Designing a nanobody against a TFIIS-type domain-containing protein

The surface this nanobody covers includes a serine- and glycine-rich turn, a strand bearing a lysine and an isoleucine, and a helical patch with an aspartate and a tryptophan. It belongs to a TFIIS-type domain-containing protein from the Bacteroidota/Chlorobiota group.

Target sequence: MSKSKYVTQVCTSCGRESKMEIIGAVVGAENKIWYRCTRCHHSMMVDTAVKSKQDNVITYNREECVDYSPEKVFAVGVSIYHTDWDDMGKVTSKEKTSSGGNAIWVQFEKNGIKKLIENLQLAD

Starting nanobody: QVQLQESGGGLVQAGGSLRLSCAASGSVSFIYDSGWYRQAPGKQRELLASISYSGKTYYADSVKDRFTISRDNAKNTVYLQINSLKPEDTAVYYCNSDIRGYSSELYDYWGQGTQVTVSS

Backbone model:
């Protein structure tokens, strides 16, 4: 017999996270997966295509991004476009140096995590 | 590749002065923010002074009347003038700088340190 595969997820019968055995897909509907709770033995069917598409797909459109420039100020959670890299990312945190300089941390789709200047001001 | 190189440390008698330099070399657009730190044996590293790209400065209370931070952006160099030195100023002095890349990204670098020893 093939080894059983498991996932941890909330069991609707137990009402808490449980180790769930993957029983198999519905014939002709490969995104509909049967699970069995190893604690209470309740079986449930989950349509992974709808949930995965809604929960796990993050789509950035260029039109929804603010163009990055070092003179601008960005809020955490804003999506930005970096023209030099042709890359989109989300601002995840902000940093202020001991001398008052400003930077943002951004998770880019292509370039990964980068620290960028924000609120760049030339000397008064 | 960027390197920070400290220089200007050494042995000096109490009451003396040294000028420490931190030069950035390599693929450097410019030094954005920079700071000087020190670490004495058995102690934690402490921030002494920092300087922003715009020239704004910060000094720790322990050194604010004796130390002066400055920068020469044309040379990609930050200086720490340390005056009226006391034996308790003996430490390894470190430069830490955020270096601006050509697309406004920042990279954080530390120098290897320069020893300052103040004899009584």
């Amino acid at each position: 017999m093939s080894k059983s595969k498991y996932v941890t997820q909330v069991c609707t019968s137990c009402g808490r996270e449980s180790k769930m055995e993957i029983i198999g897909a519905v014939v002709g509907a490969e995104n509909k997966i049967w699970y069995r709770c190893t604690r209470c033995h309740h079986s449930m069917m989950v349509d992974t295509a709808v949930k995965s598409k809604q929960d796990n797909v993050i789509t950035y459109n260029r039109e929804e991004c603010v163009d990055y420039s070092p003179e601008k100020v960005f809020a955490v959670g804003v999506s930005i476009y970096h023209t030099d890299w042709d890359d989109m990312g989300k601002v995840t945190s902000k940093e202020k140096t001991s001398s008052g300089g400003n930077a943002i941390w951004v998770q880019f789709e292509k370039n990964g995590i980068k620290k960028l200047i924000e609120n760049l001001q030339l000397a008064d | 590749q960027v390197q920070l190189q400290e220089s200007g440390g050494g042995l000096v008698q109490a009451g003396g002065s040294l000028r420490l330099s931190c030069a950035a070399s390599g693929s450097v657009s410019f030094i954005y923010d920079s700071g000087w730190y020190r670490q004495a044996p058995g102690k934690q590293r402490e921030l002494l002074a920092s300087i922003s790209y715009s020239g704004k400065t910060y000094y720790a209370d322990s050194v604010k009347d004796r130390f002066t931070i400055s920068r020469d952006n044309a040379k990609n160099t930050v200086y720490l003038q340390i005056n009226s030195l006391k034996p308790e100023d003996t430490a390894v002095y470190y430069c830490n700088s955020d270096i601006r890349g050509y697309s406004s990204e920042l990279y954080d670098y530390w120098g290897q340190g320069t020893q300052v020893t103040v004899s009584s």

Numbering is sequential along each chain, not by an antibody scheme, and residues are the binder's unless marked as the target's. At the start, CDR1 and CDR2 meet the target's turn around S98 and S99, while CDR3 runs along target K115 and I117 and reaches target D84 and W85. Each variant is made from the parent, the best design so far. All structures and binding outcomes here are computational estimates, and none has been measured.

1. Does V28I improve or worsen binding to the target? It is predicted to improve it. Neither valine nor the slightly larger isoleucine makes a lasting target contact from this CDR1 position. Elsewhere, S104 settles against target I117 and D33 loses a hydrogen bond to the backbone of target G101, which does not clearly explain the gain. V28I is carried forward.

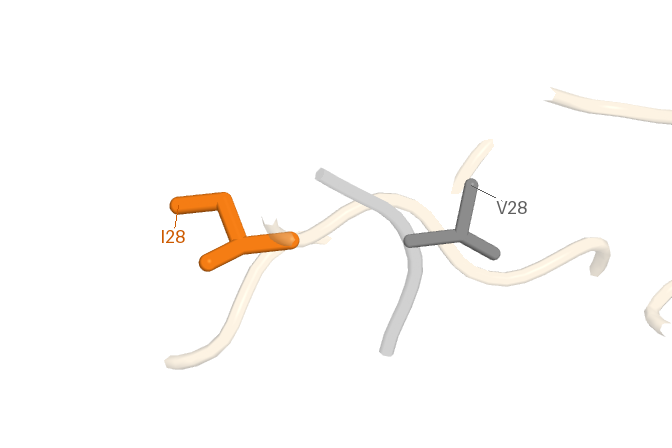
V28I, with no target residue near enough to draw; close-ups show old side chains in gray, new ones in orange and target residues in blue. The close-ups each come from a single predicted structure, whose polar contacts are dashed; the discussion ignores those that don't recur across predictions.

2. Would F30M+K56R hurt how this binder sticks to the target? Yes, it is predicted to hurt badly. In CDR1, F30 has no steady contact, whereas methionine lies against target I117 and L120, and S104 stops packing on that isoleucine. In CDR2, lysine grazes target S99, and arginine grazes target S99 and G100. These contacts do not explain so large a loss. The parent stays.

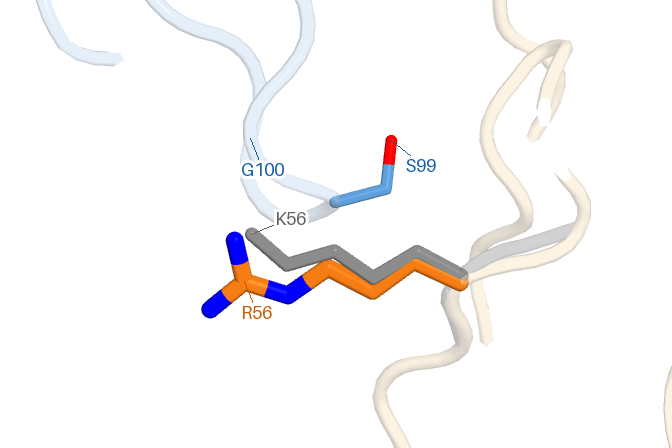
K56R beside target S99 and G100.

3. D33E+D98E: keep or toss? Keep; predicted binding improves. Both acids grow by one methylene. In CDR1, D33 hydrogen-bonds to target T97, while E33 also bonds to target S98 and S99, including the latter's backbone. In CDR3, E98 retains the salt bridge to target K115, though near the like charge of target E95. Y32 gains contacts with target G101 and N102 but leaves target L120. Longer reach into the hydroxyl-rich turn may help, but neither substitution is tested alone. Both join the parent.

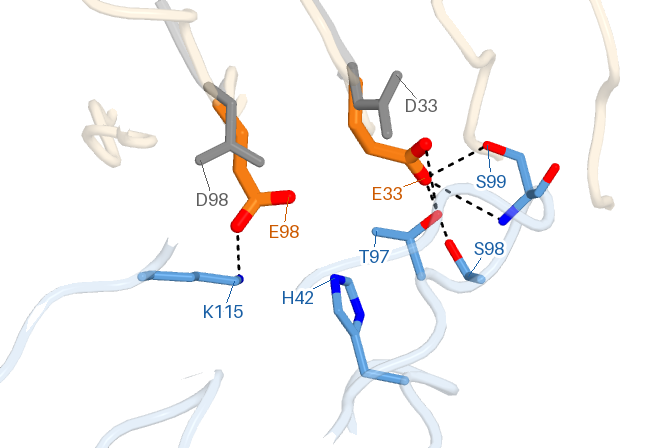
D33E+D98E with target H42, T97, S98, S99 and K115.

4. In your opinion, does Y32F+E33M push affinity up or down? Far down, in the model. Without its hydroxyl, residue 32 still touches target I117 but loses target G101 and the bond to target N102's backbone. Methionine rests on target S98 and S99 without glutamate's hydrogen bonds, and the binder shifts position. The turn probably needs polar partners in CDR1, and the pair is dropped.

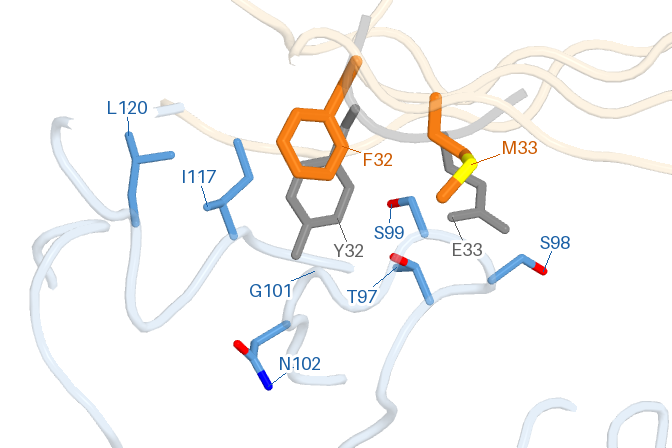
Y32F+E33M with target T97, S98, S99, N102 and I117.

5. Is the Y58N variant a stronger binder than the parent? No, it is predicted to be much weaker. This CDR2 tyrosine lies against target H41 and S98, while asparagine only brushes target S98 and S99. Framework contacts from Y37 to target C40 and from L47 to target R39 also go. New bonds from S50 and I51 to target S99 apparently cannot replace the ring's broad surface, so Y58 stays.

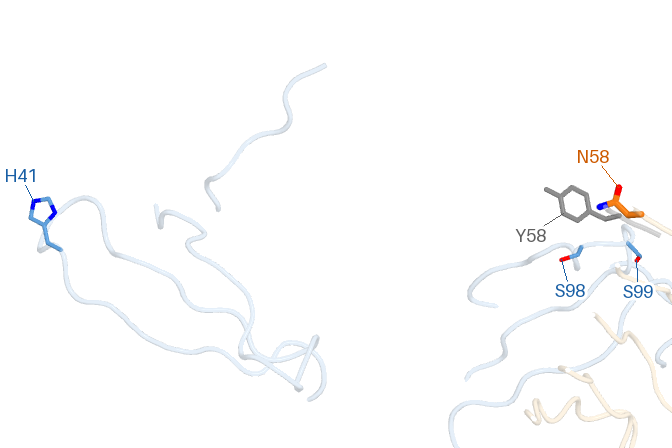
Y58N with target H41, S98 and S99.

6. Can you tell whether S52L+D108N improves or worsens binding? It improves the computed binding. In CDR2, serine's backbone bond to target S99 gives way to leucine packing against target S99 and G101. S50 gains bonds to target S99, although E33 loses its bond to target S98. Residue 108, in CDR3, has no steady contact either way. Leucine covering the turn is a plausible cause, but removing a charge may also matter. Both substitutions enter the parent.

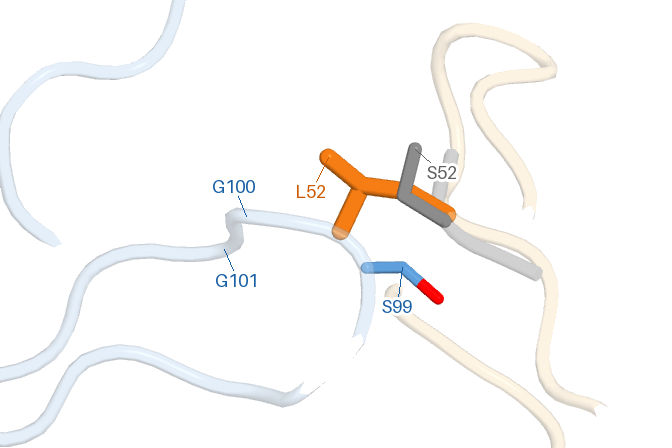
S52L with target S99, G100 and G101.

7. Would E98D+E105P hurt binding? Yes, severely, by prediction. In the parent's CDR3, E98 pairs with target K115 and E105 leans on target W85. The variant cannot be placed reliably, so its contacts are unknown. Aspartate at 98 forms that salt bridge in earlier designs, which casts some suspicion on proline constraining the loop, though the effects are not separated. Neither is kept.

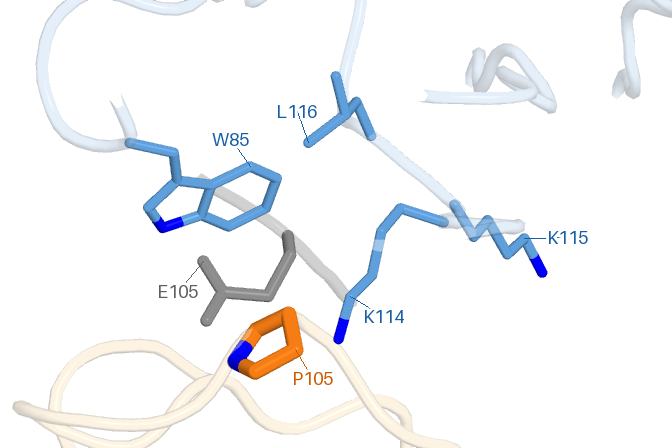
E105P, overlaid on the parent's pose, with target W85, K114, K115 and L116.

8. E33Y+Y53H: keep or toss, binding-wise? Toss; expected binding worsens sharply. The parent's E33 bonds to target T97 and S99, while Y53 in CDR2 covers target L120, Q121 and L122 and bonds to the glutamine's backbone. No dependable arrangement emerges for the variant. A bulky ring may crowd the turn, and histidine may cover the leucines less well.

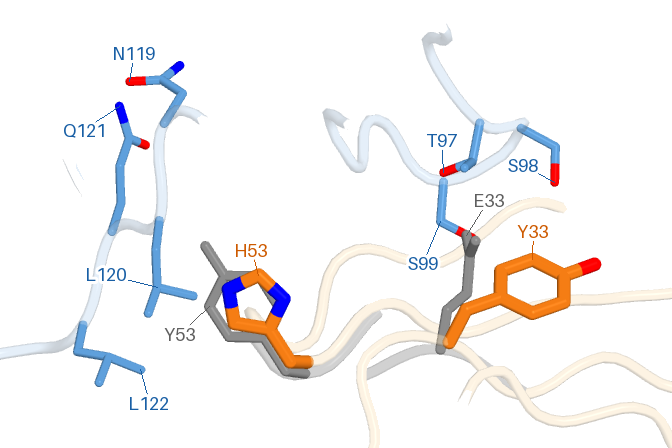
E33Y+Y53H, overlaid on the parent's pose, with target T97 to S99 and N119 to L122.

9. Which way does E33T push affinity, up or down? Steeply down, the prediction says. Glutamate bonds to target T97 and S99, whereas the threonine variant has no trustworthy placement. This lone substitution shows that being polar is not enough at 33. Threonine is probably too short, and it lacks a carboxylate that can accept several hydrogen bonds. E33 stays.

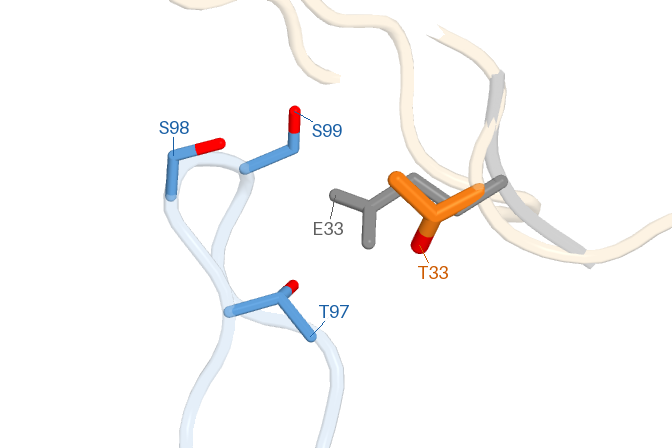
E33T, overlaid on the parent's pose, with target T97, S98 and S99.

10. Is the E33T+Y53E variant stronger than the parent? No, its modelled binding is far weaker. It replaces both the acid that grips the target's turn and the ring that covers target L120 to L122, and the resulting complex is too uncertain to read. A charge seems ill suited to those leucines, but E33T alone already causes a large loss, so the cost of Y53E is unknown. Both are discarded.

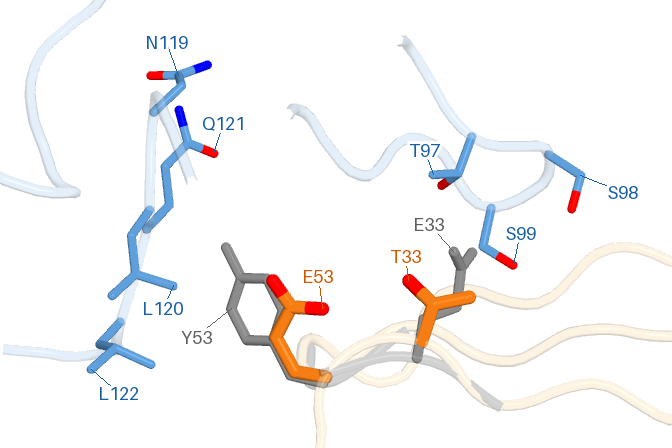
E33T+Y53E, overlaid on the parent's pose, with target T97 to S99 and N119 to L122.

11. Does L52F+K56R improve or worsen binding? It greatly worsens predicted binding. In the parent, both CDR2 residues rest on target S99, and L52 also meets target G101. The variant finds no convincing fit. Larger side chains may crowd the turn, but K56R also appears in variant 2, so phenylalanine cannot be singled out. The parent is unchanged.

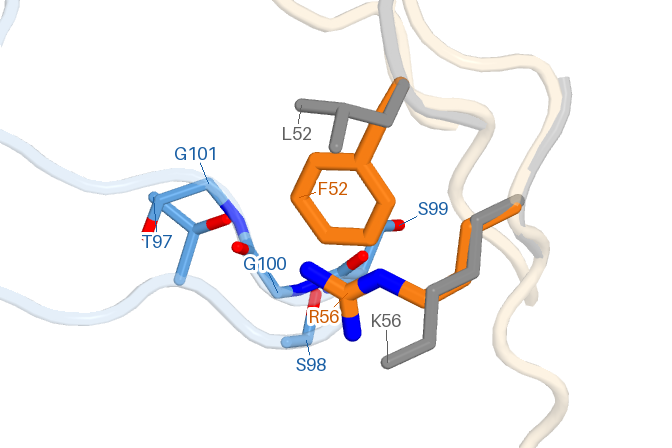
L52F+K56R, overlaid on the parent's pose, with target T97 to G101.

12. Would R100Y+S103L hurt the binder's hold? Yes, it is expected to hurt a great deal. In CDR3, tyrosine touches target I117 as arginine does. S103 bonds to target H82, D84 and W85 and nestles against the last two, while leucine manages only a backbone bond to target W85. Neighbouring S104 loses target Y68, P70 and I117. A bulky nonpolar residue at 103 may dislodge the loop tip, though R100Y could contribute. Neither is adopted.

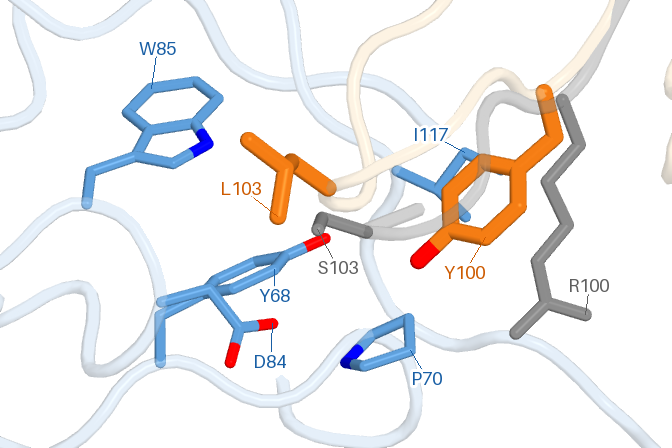
R100Y+S103L with target Y68, P70, D84, W85 and I117.

13. I51L+S104I: keep or toss? Toss; computed binding falls a long way. In the parent, the backbone of I51 in CDR2 bonds to target S99, while S104 in CDR3 fits against target Y68 and P70 and pairs backbones with target I117. The variant yields no reliable contacts to compare. Branched isoleucine may be too large at 104, or leucine may reshape CDR2.

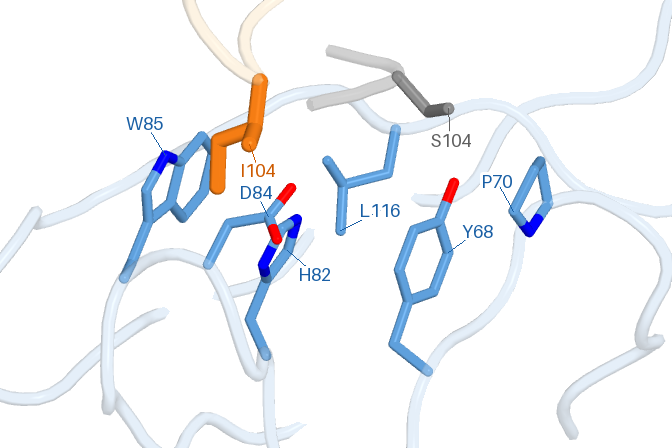
S104I, overlaid on the parent's pose, with target Y68, P70, H82, D84, W85 and L116.

14. Would you say Y53R moves affinity up or down? Down, by a wide predicted margin. Tyrosine's packing against target L120 to L122 and its hydrogen bond disappear, and arginine merely skims target A123. The binder shifts, and distant S103 loses target H82 and D84. This single substitution suggests that the ring helps set the orientation of the whole binder, so Y53 stays.

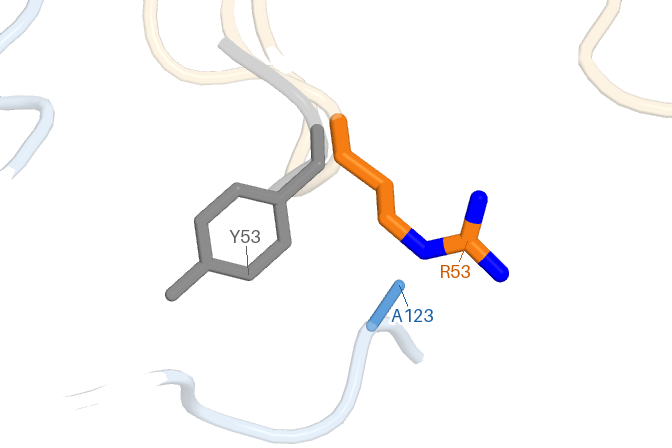
Y53R beside target A123.

15. Does the L52H+L106F variant bind more strongly than the parent? No, much more weakly, by prediction. L52 covers target S99 and G101, while L106 in CDR3 packs against target K115 and I117 and pairs backbones with the lysine. The variant's position on the target is unresolved. A polar ring may suit the turn poorly, or phenylalanine may push the paired backbones apart. Both leucines remain.

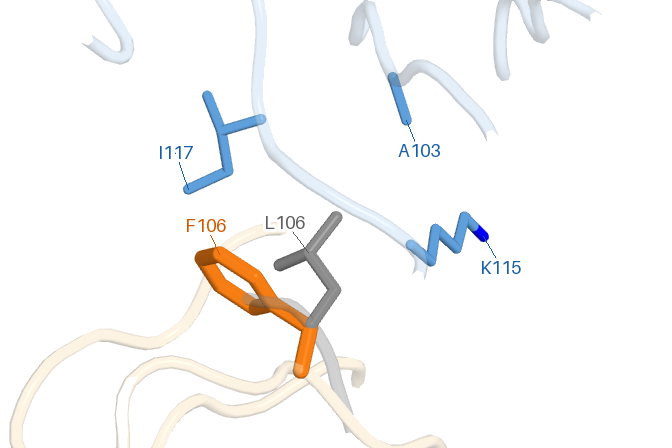
L106F, overlaid on the parent's pose, with target A103, K115 and I117.

16. Can you tell whether Y32L+S104G makes binding better or worse? Far worse, in the model. Leucine retains tyrosine's contact with target I117 but loses target G101 and the bond to target N102. Glycine preserves the backbone bond to target I117 but gives up serine's packing against target Y68 and P70. Either loss could matter, and a new contact between L106 and target L116 apparently does not compensate. The parent stands.

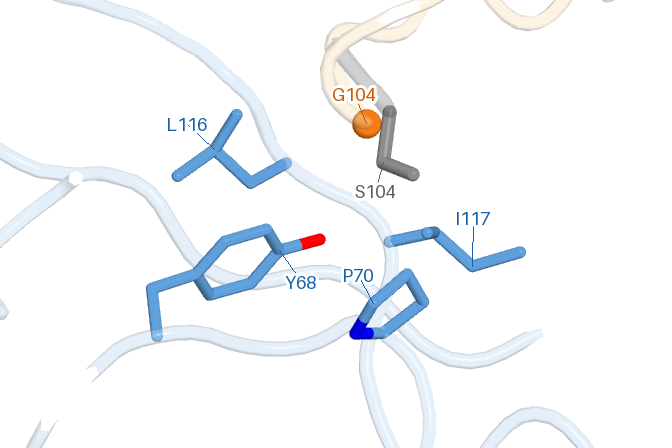
S104G with target Y68, P70, L116 and I117.

17. Would E33N+S103D hurt how the binder sticks? Yes, the predicted loss is large. The parent's E33 bonds to target T97 and S99, and its S103 to target H82, D84 and W85, but the variant cannot be positioned with confidence. Asparagine has less reach and no charge, while aspartate at 103 may be repelled by target D84. Neither is retained.

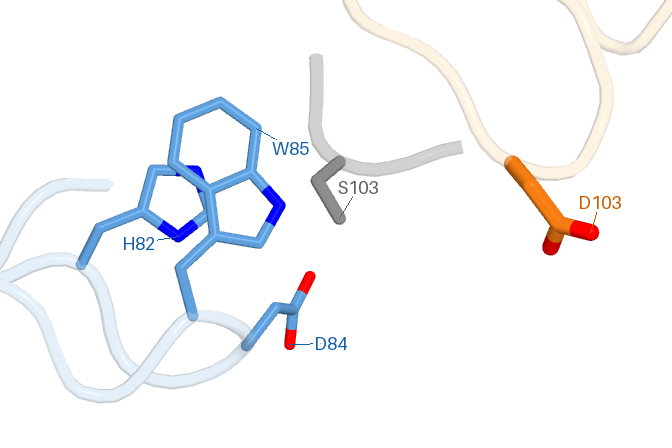
S103D, overlaid on the parent's pose, with target H82, D84 and W85.

The best design overall is variant 6, which carries V28I+D33E+S52L+D98E+D108N. It is predicted to bind far better than the starting nanobody, and its interface is modelled with confidence.

Final sequence: QVQLQESGGGLVQAGGSLRLSCAASGSISFIYESGWYRQAPGKQRELLASILYSGKTYYADSVKDRFTISRDNAKNTVYLQINSLKPEDTAVYYCNSEIRGYSSELYNYWGQGTQVTVSS

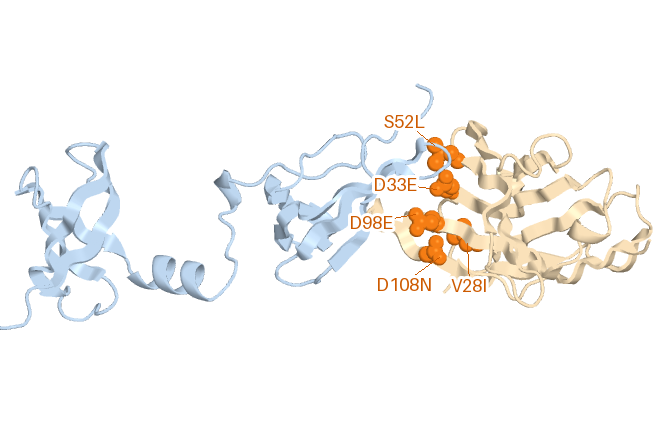
The final complex, with the target in pale blue, the binder in pale orange and side chains that differ from the start as orange spheres.

At the target's T97 to N102 turn, the predictions favor hydrogen-bond partners with moderate packing around them: glutamate at binder position 33, serine at 50, leucine at 52 and tyrosines at 32 and 58. They also favor tyrosine at 53 to cover target L120 to L122. The evidence is most direct at 33, 53 and 58, where single substitutions sharply weaken predicted binding.

In CDR3, the predictions favor an acid at 98 facing target K115, leucine at 106 along the target's strand, and small serines at 103 and 104 against target D84, W85, Y68 and P70. These preferences are less certain because they come from paired substitutions. The changes to avoid, on this computed evidence, are removing the carboxylate at 33, replacing the tyrosines at 32, 53 or 58, putting rings at 52 or 106, and bringing bulk, proline or another acid into the CDR3 tip.